The target was a DinB family protein. Its binding site combined helical surfaces, bearing valine, phenylalanine and tryptophan side chains, with adjoining loops. The binder was a 75-residue minibinder of three helices.

Target sequence: MPIALYHIFNDMIAQAISEYEETTQQLLRLLSKFTLAQFNQVPFEGSWTAGQLAEHVLKSQSSIGELFGGGARPANRKPDEKREEIKSVFLDFTIKMQSPEFVVPSDGAKDKDTLLQQLEATRGKVTQAAAAYDYTYECIGFELPGSGPYTRIEWLYFIIYHTQRHVHQLRNIYHKLCLV

Starting binder: SDEEYEAELKYLKESKERYLARASPEVREYIEQMTALAIEGLRKFYKDGDEEALREAFRKIVLLYSGDGAFFFLQ

Structure prediction before any mutation:
């Protein structure tokens, strides 16, 4: 790898980790503003609670986080080539999200302190993986139909933009339940 | 081209079979749905020249995958 390309990719990876950290901190700070009762209150018909949303984000980051330590191979393409495609899906808030009934989070009340601790722990694990693995490599453990395999950095952007979409959703829940 | 279409279609079908061989029962439904969306989008793109149908299929696949059940199929 040419020295100039090496520096460009290291800067890209560091910037993505900073964005992941900032995004997850925004999520945690906003969740912390809910009382336990508000955390488990349905804000309107058909909506997840803040607790269900937190559980969903935890599951998504934990699951994709396992790909970072899995099998991978050198990419024969620009490592972040598919970033903008991923971003365009998650950050288009004009798309209405309807959860199919089979993907509804569990119905029970969520333990706020436990979920926040688990999200913080997951944040630490994802950040640590960036030091241990080459994020320019393609993950071979899974690919979405029609997209081809994603690199580790592209899966990182996947959880960044997925979390940002849910932070946007959580802000709307907060305004509905916690502000006038 | 017809050759590109057939190659991509074959790849989608083979990928589906690889993931179904590893999938729990819950995950199988997601793999079937995501692959069906990809195949229909691909058909509209190559047969009708409909680029937006392909982008919409991709959006649906990503949103379906990011649902609760799909994140857990890799065990």
């Amino acid at each position: 790898m040419p020295i100039a390309l090496y520096h460009i990719f290291n800067d890209m990876i560091a910037q993505a980790i900073s964005e992941y950290e900032e995004t997850t901190q925004q999520l945690l700070r906003l969740l912390s503003k809910f009382t336990l009762a508000q955390f488990n209150q349905v804000p309107f018909e058909g909506s997840w609670t803040a607790g269900q949303l937190a559980e969903h984000v935890l599951k998504s980051q934990s699951s994709i986080g396992e790909l970072f330590g899995g099998g991978a191979r050198p990419a024969n393409r620009k490592p972040d080539e598919k970033r903008e495609e991923i971003k365009s899906v998650f950050l288009d808030f004009t798309i209405k999200m309807q959860s199919p009934e089979f993907v509804v989070p569990s119905d029970g009340a969520k333990d706020k302190d436990t979920l926040l601790q688990q999200l913080e722990a997951t944040r630490g694990k994802v950040t640590q993986a960036a030091a241990a693995y080459d994020y320019t490599y393609e993950c071979i453990g899974f690919e979405l139909p029609g997209s081809g395999p994603y690199t580790r950095i592209e899966w990182l952007y996947f959880i960044i933009y997925h979390t940002q979409r849910h932070v946007h959703q959580l802000r709307n829940i907060y305004h509905k339940l916690c502000l006038v | 081209s017809d050759e590109e279409y057939e190659a991509e279609l074959k790849y989608l079908k083979e990928s589906k079979e690889r993931y179904l061989a590893r999938a729990s029962p819950e995950v199988r439904e997601y793999i079937e749905q995501m692959t069906a969306l990809a195949i229909e989008g691909l058909r509209k793109f190559y047969k009708d020249g409909d680029e937006e149908a392909l982008r919409e299929a991709f959006r649906k696949i990503v949103l379906l995958y990011s649902g609760d059940g799909a994140f857990f199929f890799l065990q």

All structures and binding effects described here were computed, and none was measured experimentally. Each variant was built from and compared with the reference, the best design up to that point.

The first variant combined Tyr11→Glu in binder helix 1 with Arg59→Asp, Leu63→Met and Leu74→Phe in helix 3. Tyr11 had hydrogen-bonded to target Glu143, Arg59 and Leu63 had met target Val89, and Leu74 had touched target Leu67 and Phe142. It ranked far lower, with no reliable binding geometry. Placing an acid beside Glu143 may have contributed.

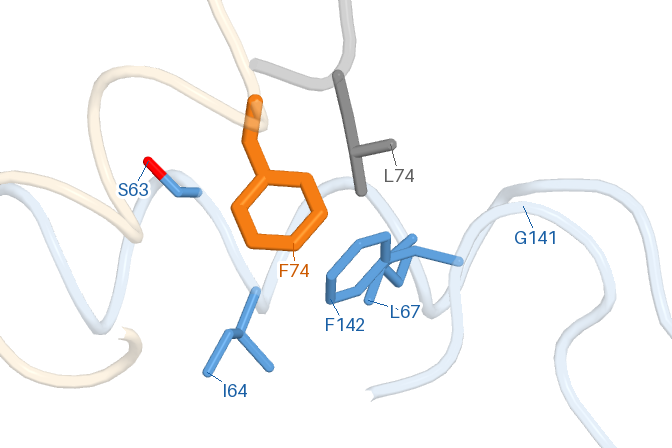
Leu74→Phe overlaid on the reference pose near target Leu67 and Phe142, with the old side chain gray, the new one orange and target residues blue. Each close-up shows one of several predicted models, with close polar atoms joined by dashes; a bond that most other predictions lack is treated as absent in the text.

Gln33→Arg altered a helix 2 residue that grazed target Phe102, and Phe72→Leu a helix 3 residue without a lasting partner. The pair was predicted to destabilize the complex greatly. The model could not place the binder with confidence, which such marginal contacts did not explain.

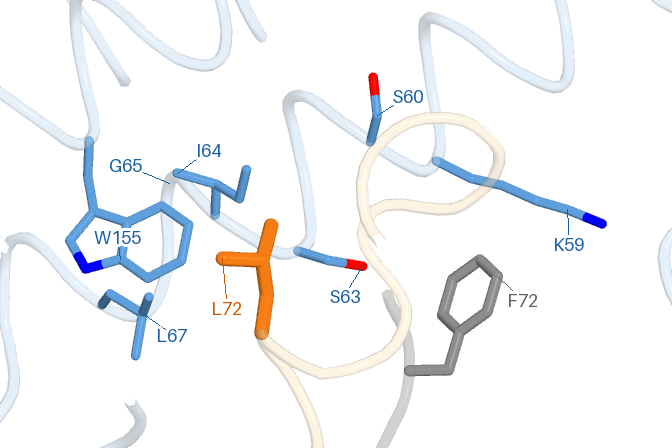
Phe72→Leu overlaid on the reference pose near target Ser60, Ser63 and Ile64.

Leu63→Phe, Asp68→Glu and Leu74→Arg all fell in helix 3. The leucines had rested on nonpolar target residues, including Met97 and Leu67, while Asp68 had formed a salt bridge with target Lys59. The set was computed to be highly unfavorable, and its pose was uncertain. Arginine was plausibly ill suited to Leu74's hydrophobic surroundings.

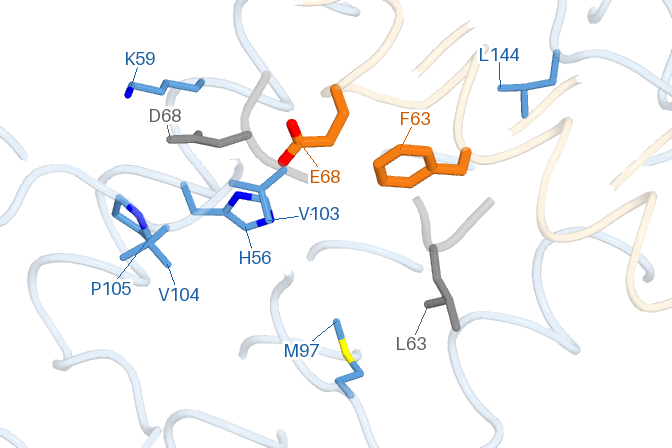
Leu63→Phe and Asp68→Glu overlaid on the reference pose near target Lys59 and Met97.

Tyr11→Gly and Leu12→Gln replaced the helix 1 side chains touching target Glu143 and Pro145. These substitutions were expected to hurt severely, and no dependable pose emerged. Glycine offers no side chain and weakens helices, so the hold on this loop may have loosened.

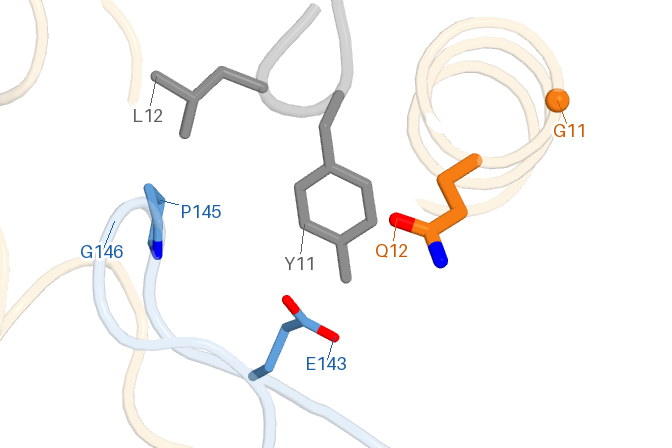
Tyr11→Gly and Leu12→Gln overlaid on the reference pose beside target Glu143 and Pro145.

Gln33→Arg was then combined with Thr35→Tyr, Tyr65→Phe and Ala70→His. Gln33 and Thr35 had only brushed target Phe102 and Pro145, Ala70 had no regular partner, and Tyr65 had lain against target Phe142, Leu144, Trp155 and Phe158. The variant ranked higher and became the reference. Arg33 now packed against Phe102, Tyr35 against Pro145, and His70 hydrogen-bonded to target Ser60, while Phe65 kept the tyrosine's neighbors. The larger side chains probably extended the interface, though no substitution could be credited alone.

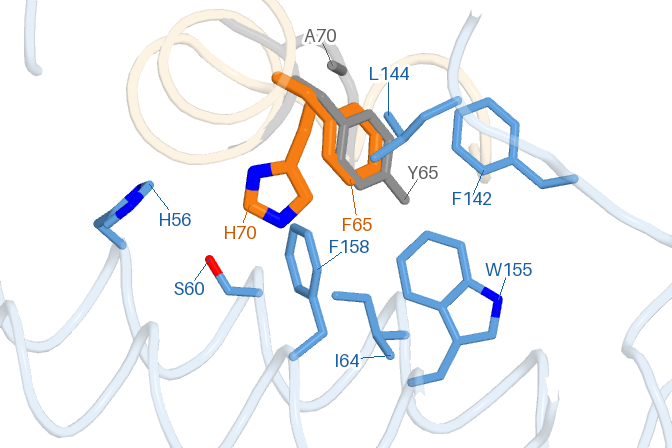
Tyr65→Phe and Ala70→His with target Ser60, Phe142, Trp155 and Phe158.

In helix 3, Phe58→Arg accompanied Asp68→Phe and Phe72→Leu. Phe58 had touched target Glu85, Val89 and Ser147, Asp68 by now only skimmed target Phe102 and Val103, and Phe72 remained unengaged. The combination was predicted to be beneficial and was carried forward. Arg58 formed a salt bridge with Glu85, a plausible source of the gain, and the binder backbone made new hydrogen bonds to target Ser60 and Ser63. Arg33 and Leu72, which had ranked far lower as a pair, were now both in the reference, suggesting that context mattered.

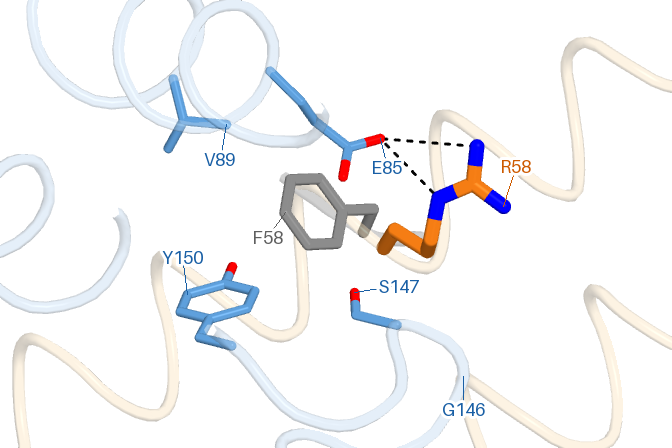
Phe58→Arg with target Glu85, Gly146 and Ser147.

Ala36→Glu, Ile61→Gln and Phe65→Tyr changed, respectively, a residue off the interface, one resting on target Leu144 and Pro145, and the ring in the target's aromatic cluster. The variant ranked much lower. Tyr65 kept the ring's contacts, whereas Gln61 hydrogen-bonded to the Pro145 backbone but left Leu144. A polar bond was probably poor compensation for hydrophobic packing.

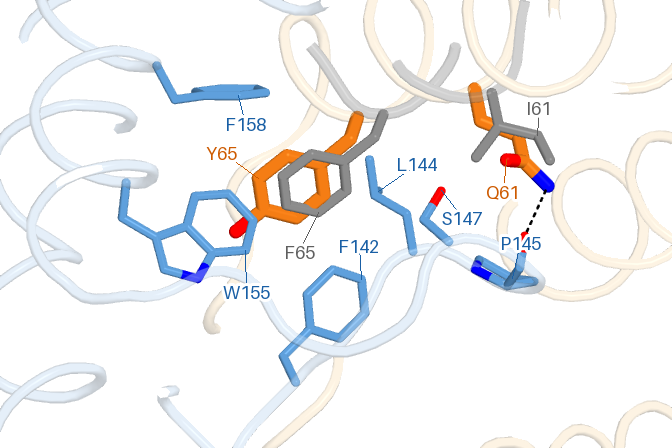
Ile61→Gln and Phe65→Tyr with target Leu144, Pro145 and Trp155.

Glu29→Asp and Tyr30→Phe trimmed helix 2 residues lying against target Phe102, with Tyr30 also reaching target Val103. The predicted effect was neutral, and the reference stood. Asp29 lost contact and Phe30 retained only Phe102, suggesting that this edge of the interface had some slack.

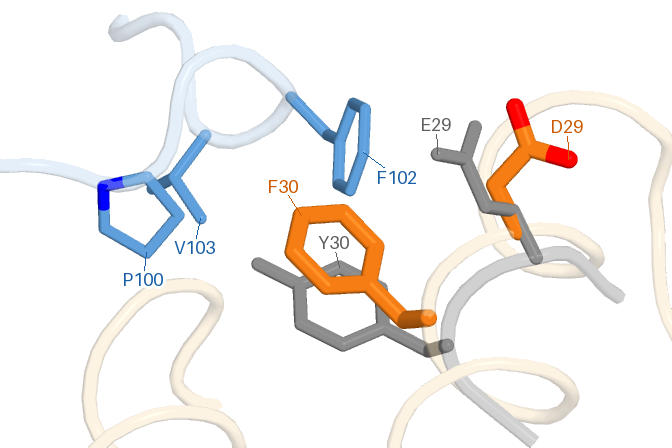
Glu29→Asp and Tyr30→Phe beside target Phe102 and Val103.

Tyr11→Ser shortened the partner of target Glu143, and Arg59→Leu replaced a side chain touching target Val89. Together they were computed to be strongly unfavorable. The binder shifted, with Leu59 reaching additional target residues, including Ile95 and Met97, while Ser11 disengaged and binder Ile61 left target Leu144. The new packing apparently did not offset losses along the loop.

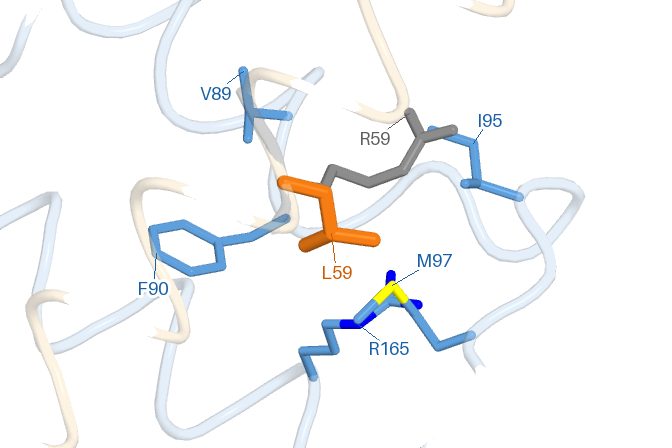
Arg59→Leu with target Val89, Ile95 and Met97, the old binder superimposed on the new pose.

Glu29→Arg, Ile61→Phe, Gly67→Ser and Phe68→Met came next. Glu29 had met target Phe102, Ile61 had covered target Leu144 and Pro145, and the other two had grazed target Val103. A large destabilization was predicted, without a trustworthy pose. A ring at position 61 may have crowded the loop.

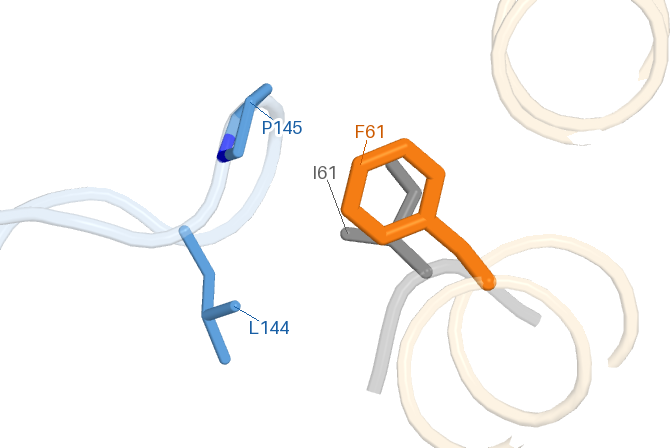
Ile61→Phe near target Leu144 and Pro145.

Ser15→Glu, Arg55→Lys and Leu64→Phe, at positions with little or no target contact, were joined by Phe65→Asn at the aromatic cluster. The set was expected to hurt substantially. In a displaced pose, Asn65 retained only target Leu144, and Glu15 lay close to target Glu143. Lost nonpolar packing and charge repulsion were both plausible causes.

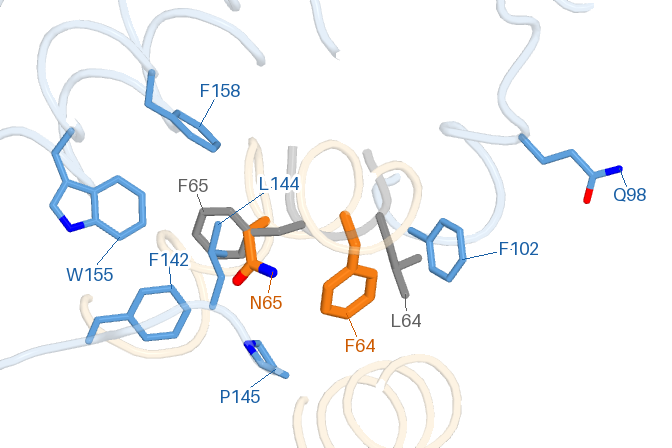
Leu64→Phe and Phe65→Asn with target Phe142, Leu144 and Trp155.

Leu12→Ile, Phe65→Leu and Ser66→Pro altered the partners of target Pro145, the aromatic cluster and target Phe90, respectively. The Ser66 backbone had also hydrogen-bonded to target His56. The variant was predicted to be highly deleterious. Leu65 kept the ring's neighbors, but Ile12 lost contact and Pro66 touched target His162 instead of the serine's partners. Proline, lacking an amide hydrogen, may have distorted helix 3.

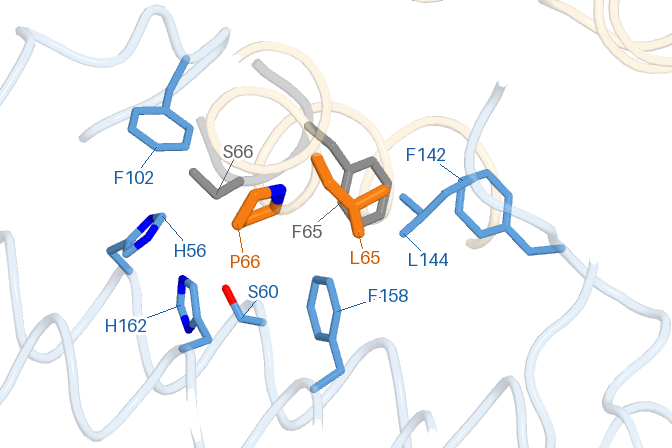
Phe65→Leu and Ser66→Pro with target His56, Phe158 and His162, the old binder superimposed on the new pose.

Tyr19→Trp, Ala38→Gly, Leu63→Thr and Phe65→Arg spanned all three helices. Tyr19 had touched target Phe142 and hydrogen-bonded to the Glu143 backbone, Ala38 had met target Pro145, Leu63 target Val89, and Phe65 the cluster. The variant ranked far lower and could not be placed reliably. Burying a charge at position 65 was one likely cost.

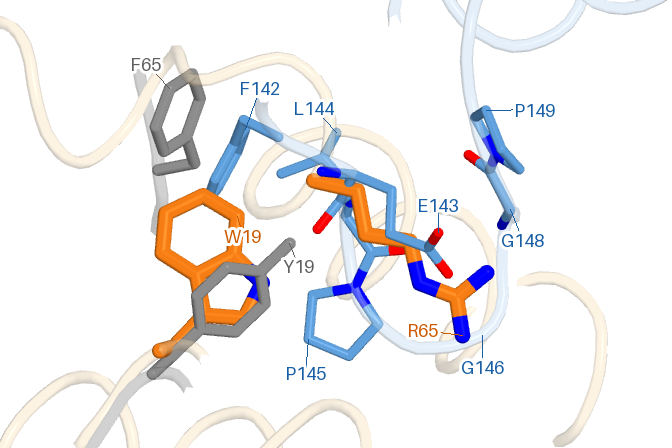
Tyr19→Trp and Phe65→Arg overlaid on the reference pose near target Phe142, Glu143 and Leu144.

Glu29→Ala, Met34→Phe, Phe65→Met and Phe68→Leu replaced residues touching target Phe102, Pro145, the cluster and, faintly, Val103. The computed effect was very unfavorable. Ala29 and Leu68 made no lasting contact, Phe34 only brushed Pro145, and backbone hydrogen bonds to target Ser60 and Ser63 disappeared. Met65 reached the same residues as the ring but may have fitted them less snugly.

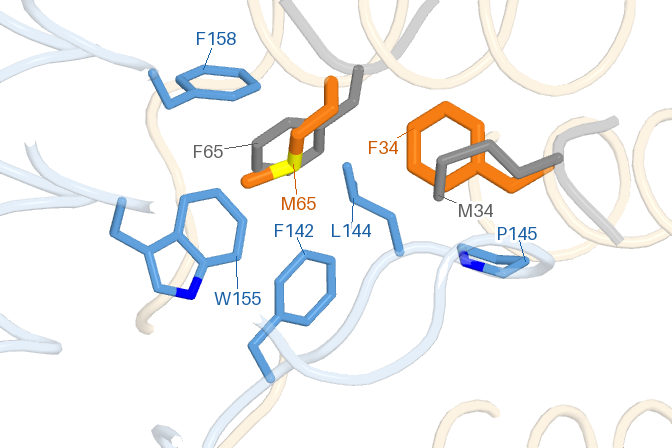
Met34→Phe and Phe65→Met with target Phe142, Pro145 and Trp155.

Tyr11→Asp and Leu12→Phe changed the partners of target Glu143 and Pro145, while Val62→Thr and Leu63→Arg changed those of target Val89 and, for Val62, Phe90. They were predicted to destabilize the complex severely. The binder moved, and none of the new side chains held a steady contact. Polar groups probably suited the Val89 surface poorly.

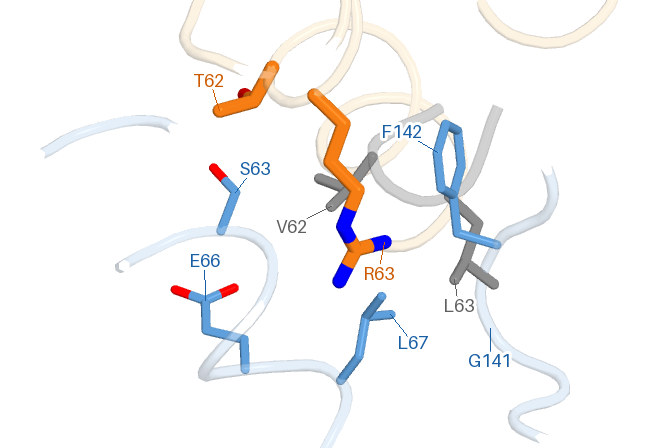
Val62→Thr and Leu63→Arg near target Leu67 and Phe142, the old binder superimposed on the new pose.

Leu12→Trp enlarged the residue on target Pro145, and Phe65→Tyr restored a hydroxyl at the cluster. This variant ranked about level with the reference and was not adopted. Trp12 touched target Gly146 instead, and Tyr65 preserved the ring's contacts. Either ring thus seemed acceptable at position 65, so the earlier gain probably owed little to removing the hydroxyl.

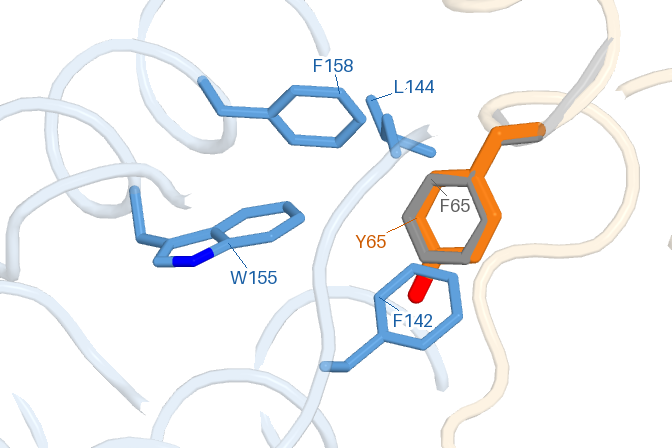
Phe65→Tyr among target Phe142, Leu144, Trp155 and Phe158.

Ser1→Gly at the binder's N terminus and Gly41→Ala in helix 2 involved no residue in steady contact with the target. The pair was expected to help and gave the new reference. Both positions remained unengaged, but binder Phe73 settled against target Ser63 and Leu67 as the backbone hydrogen bonds to Ser60 and Ser63 were lost. The contacts offered no clear explanation, although alanine may have steadied the helix.

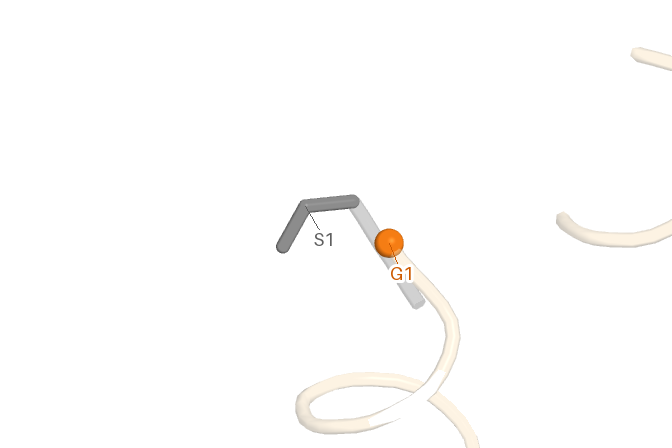
Ser1→Gly, with no target residue near enough to be drawn.

Arg58→Gln, Arg59→Pro and Phe65→Tyr altered the salt bridge to target Glu85, a contact with target Val89 and the ring in the cluster. The variant was predicted to be strongly deleterious. Gln58 exchanged the salt bridge for a hydrogen bond to target Ser147, Pro59 still touched Val89, and binder Ile61 left target Leu144. Since Tyr65 had been tolerated before, the lost charge and the proline within a helix were likelier causes.

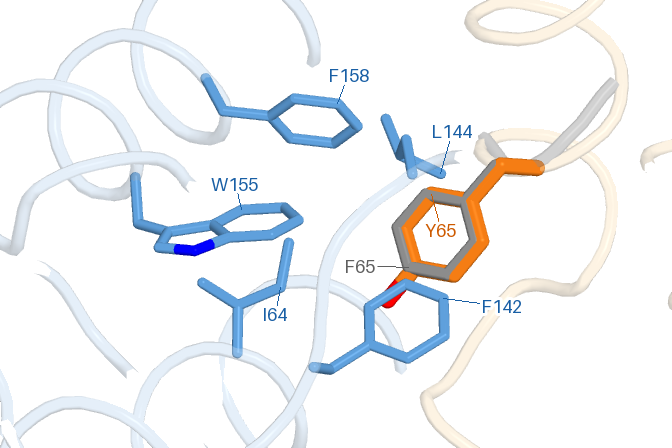
Phe65→Tyr with target Ile64, Phe142, Trp155 and Phe158.

The best design carried Ser1→Gly, Gln33→Arg, Thr35→Tyr, Gly41→Ala, Phe58→Arg, Tyr65→Phe, Asp68→Phe, Ala70→His and Phe72→Leu. It ranked far higher than the starting binder, with a confidently predicted interface.

Final binder: GDEEYEAELKYLKESKERYLARASPEVREYIERMYALAIEALRKFYKDGDEEALREARRKIVLLFSGFGHFLFLQ

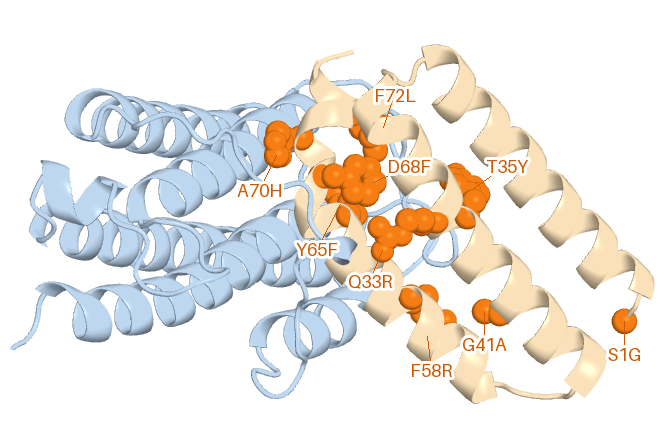
The final complex, with the target pale blue, the binder pale orange and side chains differing from the start as orange spheres.

Because substitutions came in groups, preferences at single positions remained inferences. The predictions favored a nonpolar core on binder helix 3: phenylalanine or tyrosine at position 65 against target Phe142, Leu144, Trp155 and Phe158, Ile61 against target Leu144 and Pro145, and Val62 and Leu63 against target Val89. They also favored enclosing the target's Phe142–Pro145 loop with binder Tyr11 and Tyr19 as hydrogen-bonding rings and Met34, Tyr35 and Ala38 around the proline. At the rim, they favored a positive side chain at position 58 opposite target Glu85. The features to avoid, on the same predictions, were polar or charged residues in the core, a nonaromatic residue at position 65, loss of Tyr11, acids near target Glu143 and proline within helix 3.